The target was 6-carboxy-5,6,7,8-tetrahydropterin synthase from Acidobacteriota.

Target sequence: MAITLSLRRPFVADHFHDLPGFQEDRHGHNWEVEAAVELASEAGEPAFAQALDTWVEAVDYRLLNDLPALAGRNPTAELLAEQAFLHLKDAALEPRWVRIREKANYWALCHAEMTP

Starting antibody Fv, numbered sequentially along each chain: VH: EVQLVQSGAEVKKPGSSVKVSCKASGYTFRRYALSWVRQAPGQGLEWMGVIAPRSGTTNYAQKFQGRVTITADESTSTAYMELSSLRSEDTAVYYCARYDNNYIFLLAYWGQGTLVTVSS VL: NFMLTQPHSVSESPGKTVTISCTRSSGGIFPYVLQWYQQRPGSAPTTVIYEGNKRPSGVPDRFSGSIDSSSNSASLTISGLKTEDEADYYCQSHNVLTGILVFGGGTKLTVL

Modelled complex:
């Protein structure tokens, strides 16, 4: 039997944008990450939580534009969702989706592709 | 068109330093990270580090930590790699390479390479 | 910290097919983190496969990439070998959290 377990974590970070047609000065948000992973059982929850907390530690209280793993790209909610998703994959988890909420009514989702 | 043009070959003595330049054109310099990669004669590619030009934030391979300094000058669209305390095993071709605009894991554009020879 | 292991050399005749492997020692290997570069003597590397199986514009479709999750490895396959394919080939991955890049040791392809 397999289960899908979700966890969420708040974090605080600043970012700015420097794209053609989209420039914003440095500002901060109270962000939230939520991830859903497939597990064989609830016994896998501690490893999932640890992997998610490791990702959160890398972004919390940071200027996201300074993170080496982003290589100077603009840290959008979409990019953060992708990065968190890939981190969970690299930690040998099977994420179904990761959602990043930048502010009250704005979030981005990165999800696993469904096989037809 | 994206171009990365590096400074010319150098011959250095052991114990000295070298600073290689990489002049970028054809894109907005501050928006893309640059990596430095070296290749000793007959050997494989070896990643040295990366810089995000706007912030100056760097990340170095452990092997080079303490000897390498990567910098960027936005006003001239030029990145620099300085390697200190040179040894004969630092003889290599040094490349700069820019990350892809849509996927930071790909080194899509490479400079022509700069041969640094360290000899007594 | 992980390593990417490639065979030191492979050879094959024109018109035939060759496969070059790349095995990651720890952490997951999957398409998003895996690139292949070709390097001819005296030249900078160029991309032949990115994201595990995608070809940049201008790369012939006889170049293909694949991932085998069970062995934690990737493969570059070149069919219909031509003498111009003689080059060194490198796989490349990275640590997603830290941004540290790693190259495989390289494989010399000889077309006899």
């Amino acid at each position: 039997m397999a289960i899908t377990l979700s966890l969420r974590r708040p974090f605080v970070a600043d970012h700015f944008h420097d794209l053609p047609g989209f420039q914003e000065d440095r500002h901060g948000h109270n962000w939230e990450v939520e991830a859903a992973v497939e597990l064989a059982s609830e016994a896998g929850e501690p490893a999932f939580a640890q992997a998610l907390d490791t990702w959160v530690e890398a972004v919390d209280y940071r200027l996201l534009n300074d993170l080496p793993a982003l290589a100077g790209r603009n840290p959008t909610a979409e990019l953060l969702a992708e990065q968190a998703f890939l981190h969970l994959k690299d930690a040998a988890l099977e994420p179904r989706w990761v959602r990043i909420r930048e502010k009250a009514n704005y979030w981005a989702l990165c999800h696993a592709e469904m096989t037809p | 068109e994206v171009q990365l043009v590096q400074s010319g070959a150098e011959v250095k003595k052991p114990g000295s330093s070298v600073k290689v330049s990489c002049k970028a054109s054809g894109y907005t310099f501050r928006r893309y990270a640059l990596s430095w990669v070296r290749q000793a004669p007959g050997q494989g590619l070896e990643w040295m580090g990366v810089i995000a030009p706007r912030s100056g934030t760097t990340n170095y391979a452990q092997k080079f930590q303490g000897r390498v300094t990567i910098t960027a000058d936005e006003s001239t669209s030029t990145a620099y790699m300085e390697l200190s305390s040179l040894r004969s095993e630092d003889t290599a071709v040094y490349y700069c390479a820019r990350y892809d605009n849509n996927y930071i894991f790909l080194l899509a554009y490479w400079g022509q390479g700069t041969l640094v020879t360290v000899s007594s | 910290n992980f390593m990417l292991t490639q065979p030191h050399s492979v050879s094959e005749s024109p018109g035939k097919t060759v496969t070059i492997s790349c095995t990651r020692s720890s952490g997951g290997i999957f398409p998003y983190v895996l690139q292949w570069y070709q390097q001819r003597p005296g030249s900078a590397p160029t991309t032949v496969i990115y994201e595990g199986n995608k070809r940049p514009s201008g790369v012939p479709d006889r170049f293909s990439g694949s991932i085998d999750s069970s062995s934690n490895s990737a493969s570059l396959t070149i069919s219909g070998l031509k003498t111009e394919d003689e080059a060194d080939y490198y796989c490349q991955s990275h640590n997603v959290l830290t941004g540290i890049l790693v190259f495989g040791g390289g494989t010399k392809l000889t077309v006899l």

Nothing here was measured; structures and binding effects alike were computational predictions.

## Variant 1: three loops

Heavy-chain Arg31Ser and Tyr103Gln, with light-chain Leu97Tyr, had a strongly negative predicted binding outlook. In the starting baseline, Arg31 made a salt bridge and a hydrogen bond with target Asp18 and rested against Leu19 and Pro20. Tyr103 only grazed target Arg73, while Leu97 lay against target Trp55 and His87. The variant could not be placed reliably, leaving its new contacts unknown.

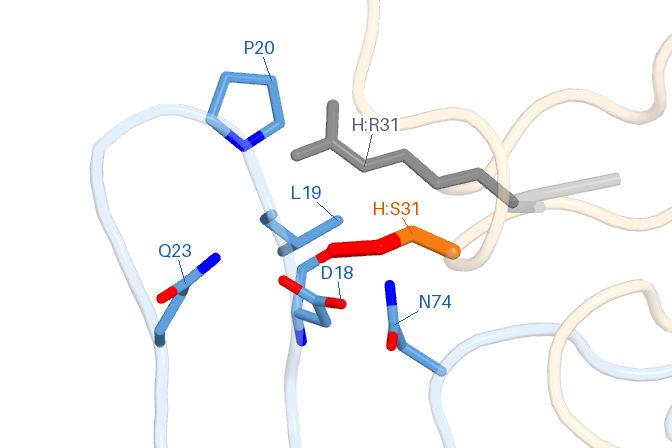
Heavy-chain Arg31Ser, with the old side chain gray, the new one orange, and target residues including Asp18, Leu19 and Pro20 blue. Dashes in these pictures mark polar contacts in a single prediction; only those that persist from model to model count as bonds in the text.

## Variant 2: light-chain 97

Light-chain Leu97Tyr alone seemed highly unfavorable to predicted binding. No dependable pose emerged, but the larger, more polar tyrosine may not have fitted where leucine met target Trp55 and His87.

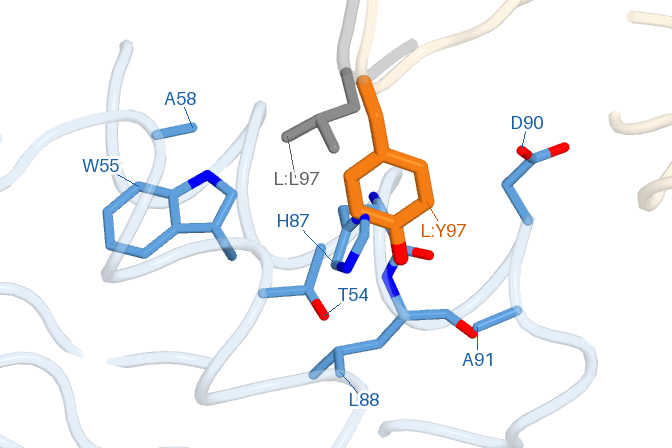
Light-chain Leu97Tyr, overlaid on the baseline pose near target Trp55 and His87.

## Variant 3: heavy-chain 31, 55 and 57

Given heavy-chain Arg31Lys, Ser55Arg and Thr57Asn, binding was expected to diminish. The original residues had respectively paired with target Asp18, hydrogen-bonded to Asp66 and leaned on Pro68. Lysine preserved the positive charge, but with three replacements and an uncertain pose, none could be singled out.

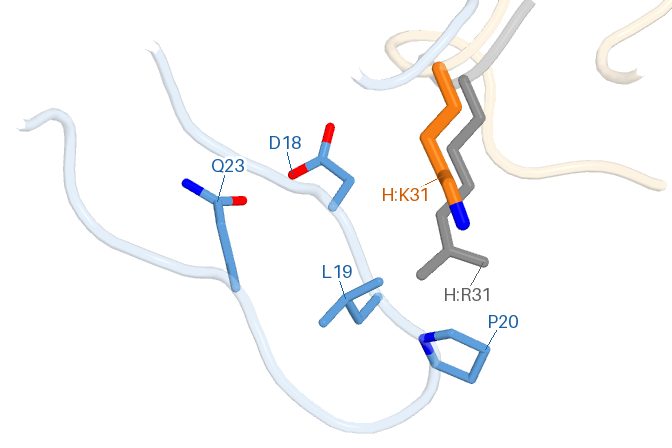
Heavy-chain Arg31Lys near target Asp18, Leu19 and Pro20.

## Variant 4: heavy-chain 55

The predicted interface for heavy-chain Ser55Asn was far worse than the baseline's. Its geometry was unresolved, but serine's short hydroxyl group may have suited target Asp66 in a way that longer side chains could not.

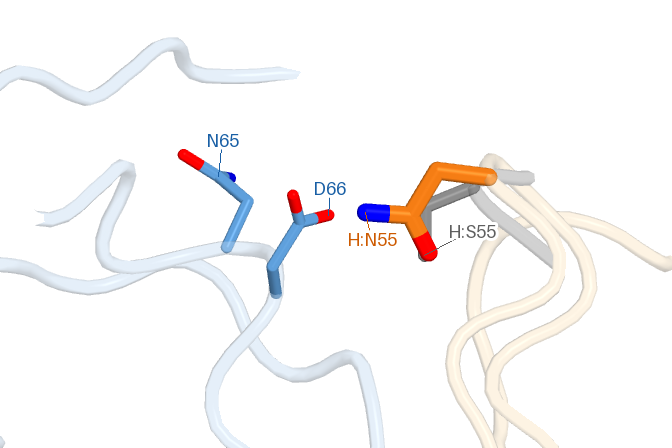
Heavy-chain Ser55Asn, overlaid on the baseline pose beside target Asn65 and Asp66.

## Variant 5: CDR-H2 and CDR-L1

Heavy-chain Ala52Ile, with light-chain Gly27Asn and Phe30Ser, had a strongly positive predicted binding outlook. Ala52 had lacked a steady contact, whereas Ile52 reached target Gly72. Asn27 only brushed target Asp90 and Ala92, and Ser30 gave up most of phenylalanine's packing against target Leu86 and Lys89. Elsewhere, heavy-chain Phe105 met target Ala71, and light-chain Val96 met target Asp90.

Isoleucine plausibly filled a gap, although its contribution was not isolated. All three replacements entered the baseline.

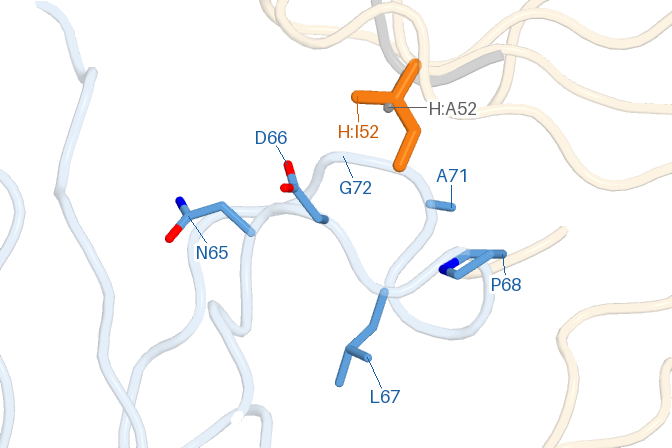
Heavy-chain Ala52Ile near target Pro68, Ala71 and Gly72.

## Variant 6: heavy-chain 52

Heavy-chain Ile52Phe appeared unfavorable to modelled binding. The ring touched target Ala71 as well as Gly72, but heavy-chain Ala33 lost target Ala71 and heavy-chain Thr57 lost target Pro68. The extra bulk probably displaced its neighbors, and isoleucine stayed.

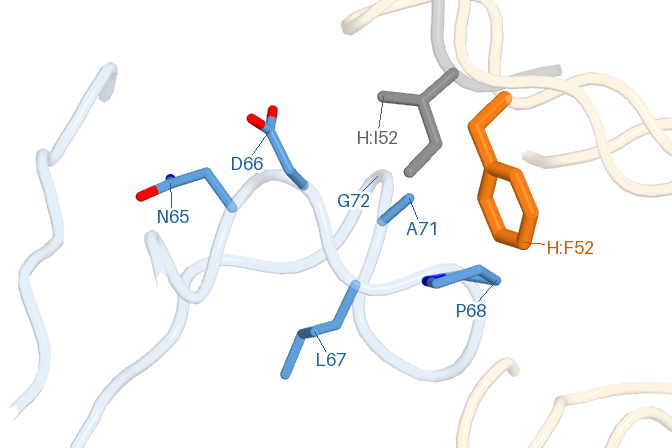
Heavy-chain Ile52Phe near target Pro68, Ala71 and Gly72.

## Variant 7: CDR-H1 and CDR-L3

With heavy-chain Arg30Lys and Arg31Ile plus light-chain Gly99Met, binding was expected to fall sharply. Both salt bridges to target Asp18 vanished: Lys30 found no steady partner, and Ile31 merely skimmed target Ala71 and Gly72. Met99 settled against target Pro68 and Ala69, which glycine had hardly touched, while heavy-chain Asn59 and Phe105 lost their hold on that stretch. Lost charge pairing, crowding by methionine, or both could have been responsible.

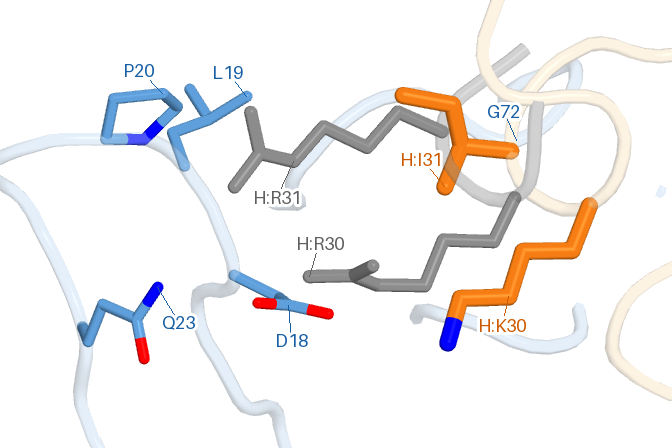
Heavy-chain Arg30Lys and Arg31Ile near target Asp18, Pro20 and Gly72.

## Variant 8: light-chain 28

The computed interface for light-chain Gly28Ser was about as good as the baseline's. Serine, like glycine, only grazed target Lys89 and Asp90. Light-chain Asn27 gained a hydrogen bond to the target Asp90 backbone, while heavy-chain Thr57 lost target Pro68. Glycine was retained.

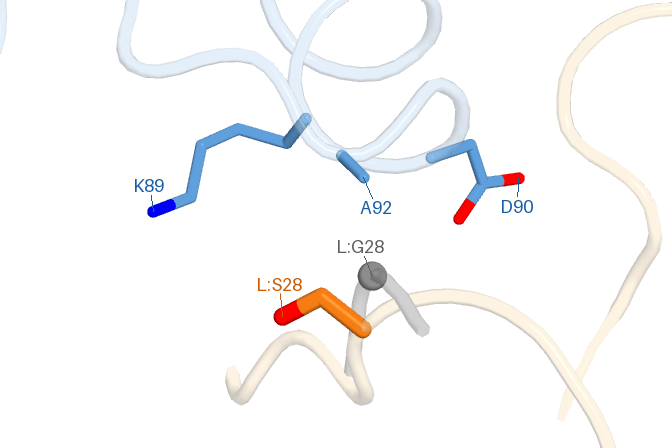
Light-chain Gly28Ser beside target Lys89, Asp90 and Ala92.

## Variant 9: heavy-chain 105

For heavy-chain Phe105Gly, the predicted binding outlook was positive. Phenylalanine had covered target Ala69 and Ala71, and glycine made no lasting contact. However, heavy-chain Ala33 gained a backbone-to-backbone hydrogen bond with target Ala71, suggesting that removing the ring let the main chains approach. Gly105 joined the baseline.

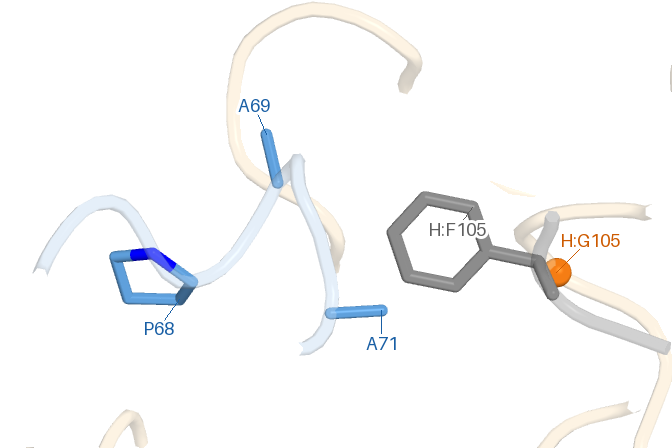
Heavy-chain Phe105Gly near target Pro68, Ala69 and Ala71.

## Variant 10: heavy-chain 32

Heavy-chain Tyr32Leu seemed inconsequential for predicted binding and was not kept. Both side chains scarcely reached target Ala71. Heavy-chain Arg54 switched its salt bridge from target Asp18 to Asp66 and bonded to the Asn65 backbone, perhaps an even trade.

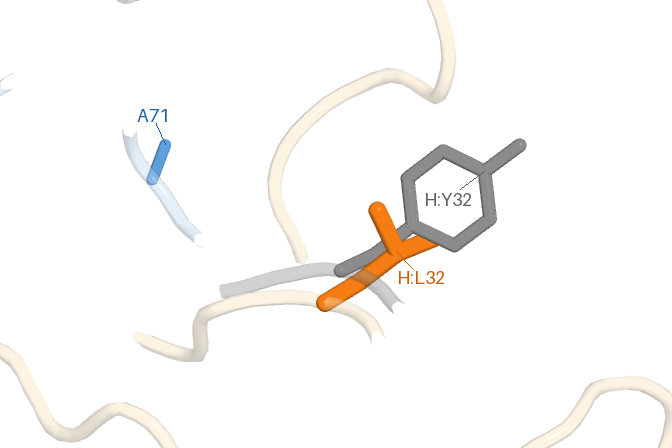
Heavy-chain Tyr32Leu beside target Ala71.

## Variant 11: heavy-chain 57

Given heavy-chain Thr57Ile, expected binding was essentially unaltered. Isoleucine kept the contact with target Pro68 and added Asp66, but heavy-chain Ile52 and Arg54 lost packing against target Gly72 and Asp18, respectively. These shifts may have cancelled, and threonine remained.

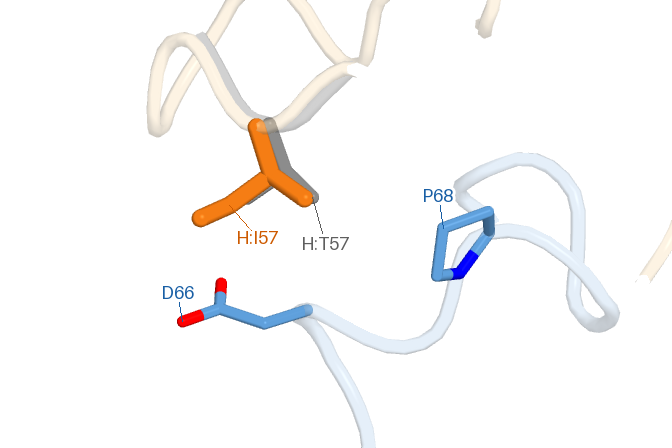
Heavy-chain Thr57Ile beside target Asp66 and Pro68.

## Variant 12: light-chain 32

The predicted interface for light-chain Tyr32Arg was on a par with the baseline's. Arginine still lay against target Leu86 and added a salt bridge to Glu82, while heavy-chain Arg54 and Ile104 each lost some packing. Charged groups must shed water to pair, which may have limited the benefit. Tyrosine stayed.

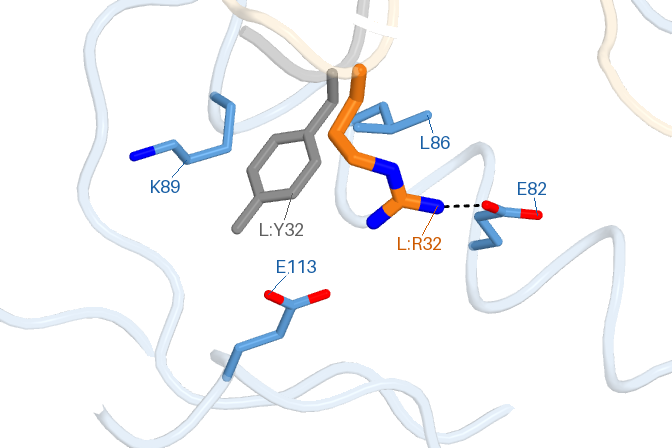
Light-chain Tyr32Arg near target Glu82, Leu86 and Glu113.

## Variant 13: heavy-chain 104

Heavy-chain Ile104Trp had a positive computed binding outlook. Isoleucine had touched target Leu70, Ala71, Arg73 and Leu79. Tryptophan spanned target Leu70, Leu79, Glu82, Gln83 and Leu86, and hydrogen-bonded to Glu82. The backbone of light-chain Val96 also bonded to target Gln83.

A broad ring carrying a hydrogen-bond donor apparently suited this partly greasy, partly polar helical surface, despite two hydrogen bonds lost elsewhere. Trp104 was carried forward.

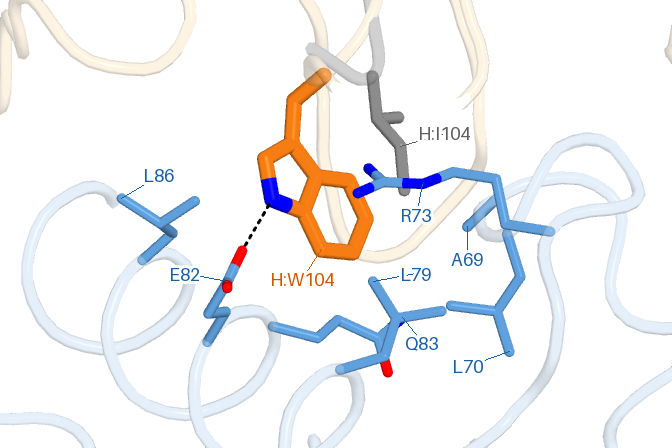
Heavy-chain Ile104Trp among target Leu70, Leu79, Glu82, Gln83 and Leu86.

## Variant 14: CDR-H2, CDR-H3 and CDR-L1

Heavy-chain Thr57Val and Trp104Tyr, with light-chain Gly28Ser, appeared unfavorable to predicted binding. Val57 added target Asp66 to its Pro68 contact, and Ser28 remained peripheral. Tyr104 kept target Gln83 and Leu86 but lost Leu70, Leu79 and the Glu82 hydrogen bond. Since Gly28Ser and the similar Thr57Ile had been neutral earlier, losing tryptophan was the likeliest cause, though it was not tested alone.

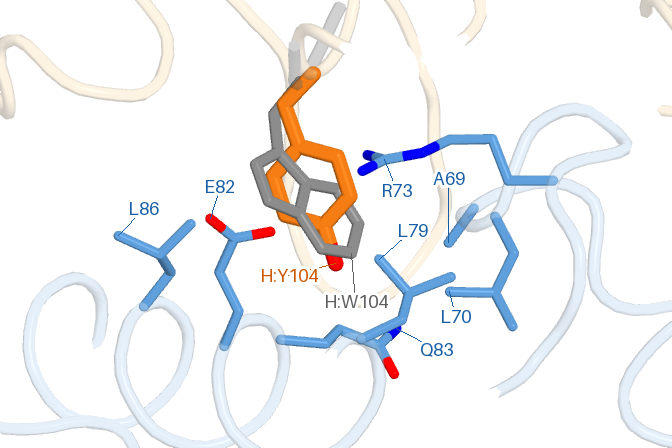
Heavy-chain Trp104Tyr among target Leu70, Leu79, Glu82, Gln83 and Leu86.

## Variant 15: light-chain 32 again

With light-chain Tyr32Arg placed in the baseline that now carried heavy-chain Trp104, binding was expected to stay about level. Arginine again kept target Leu86 and paired with Glu82, while heavy-chain Arg31 and light-chain Arg24 lost hydrogen bonds to the target backbone. The replacement was not adopted.

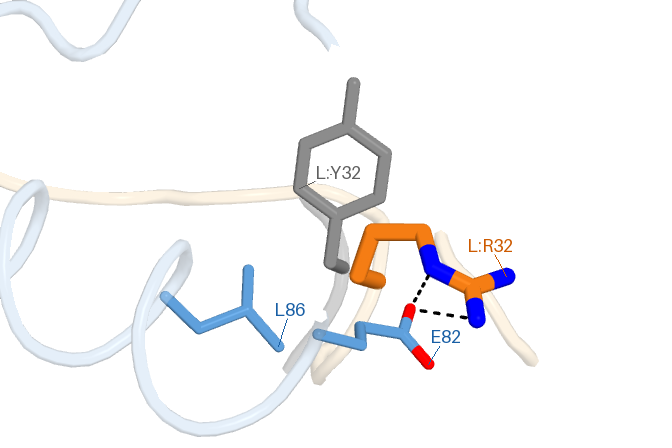
Light-chain Tyr32Arg beside target Glu82 and Leu86.

## Variant 16: heavy-chain 33

The modelled interface for heavy-chain Ala33Val was better than the baseline's. Alanine had rested on target Ala71, whereas valine sat against Gly72. Heavy-chain Ile52 gained target Pro68, heavy-chain Arg54 bonded to the target Asn65 backbone, and heavy-chain Asn101 exchanged target Arg73 for a hydrogen bond to the Gly72 backbone. The modest added bulk may have reseated the surrounding loops, and Val33 was kept.

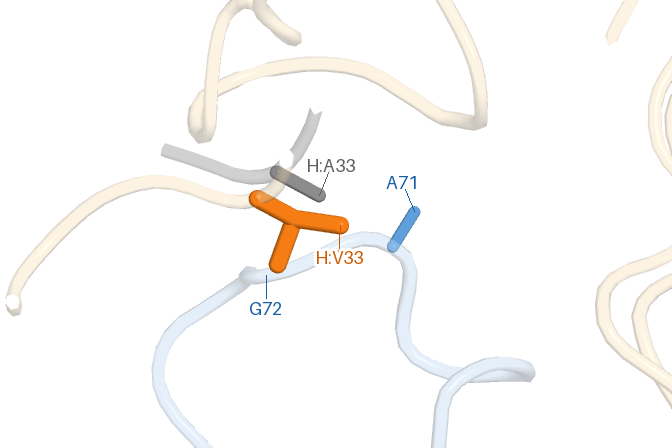
Heavy-chain Ala33Val beside target Ala71 and Gly72.

## The final design and its lessons

Variant 16 was the best overall, with predicted binding far better than the start's. It carried heavy-chain Ala33Val, Ala52Ile, Ile104Trp and Phe105Gly, and light-chain Gly27Asn and Phe30Ser.

Final sequence: VH: EVQLVQSGAEVKKPGSSVKVSCKASGYTFRRYVLSWVRQAPGQGLEWMGVIIPRSGTTNYAQKFQGRVTITADESTSTAYMELSSLRSEDTAVYYCARYDNNYWGLLAYWGQGTLVTVSS VL: NFMLTQPHSVSESPGKTVTISCTRSSNGISPYVLQWYQQRPGSAPTTVIYEGNKRPSGVPDRFSGSIDSSSNSASLTISGLKTEDEADYYCQSHNVLTGILVFGGGTKLTVL

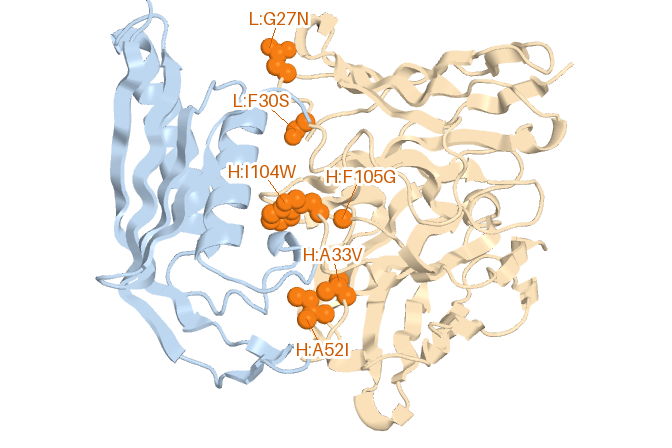
The final complex, with the target pale blue, the binder pale orange and side chains that differ from the start as orange spheres.

The predictions favored arginines at heavy-chain 30 and 31 facing target Asp18, tryptophan at heavy-chain 104 across target Leu79, Glu82 and Leu86, and leucine at light-chain 97 beside target His87. Along target Asp66 to Gly72, they preferred compact heavy-chain residues: valine at 33, isoleucine at 52, a hydrogen-bonding serine at 55 and glycine at 105.

They disfavored phenylalanine at heavy-chain 52 or 105, asparagine at heavy-chain 55, tyrosine at light-chain 97, and every combination that removed heavy-chain Arg31. An extra contact or salt bridge did not by itself improve predicted binding; this target appeared to reward bulk at heavy-chain 104 and restraint around its own Pro68 and Ala71.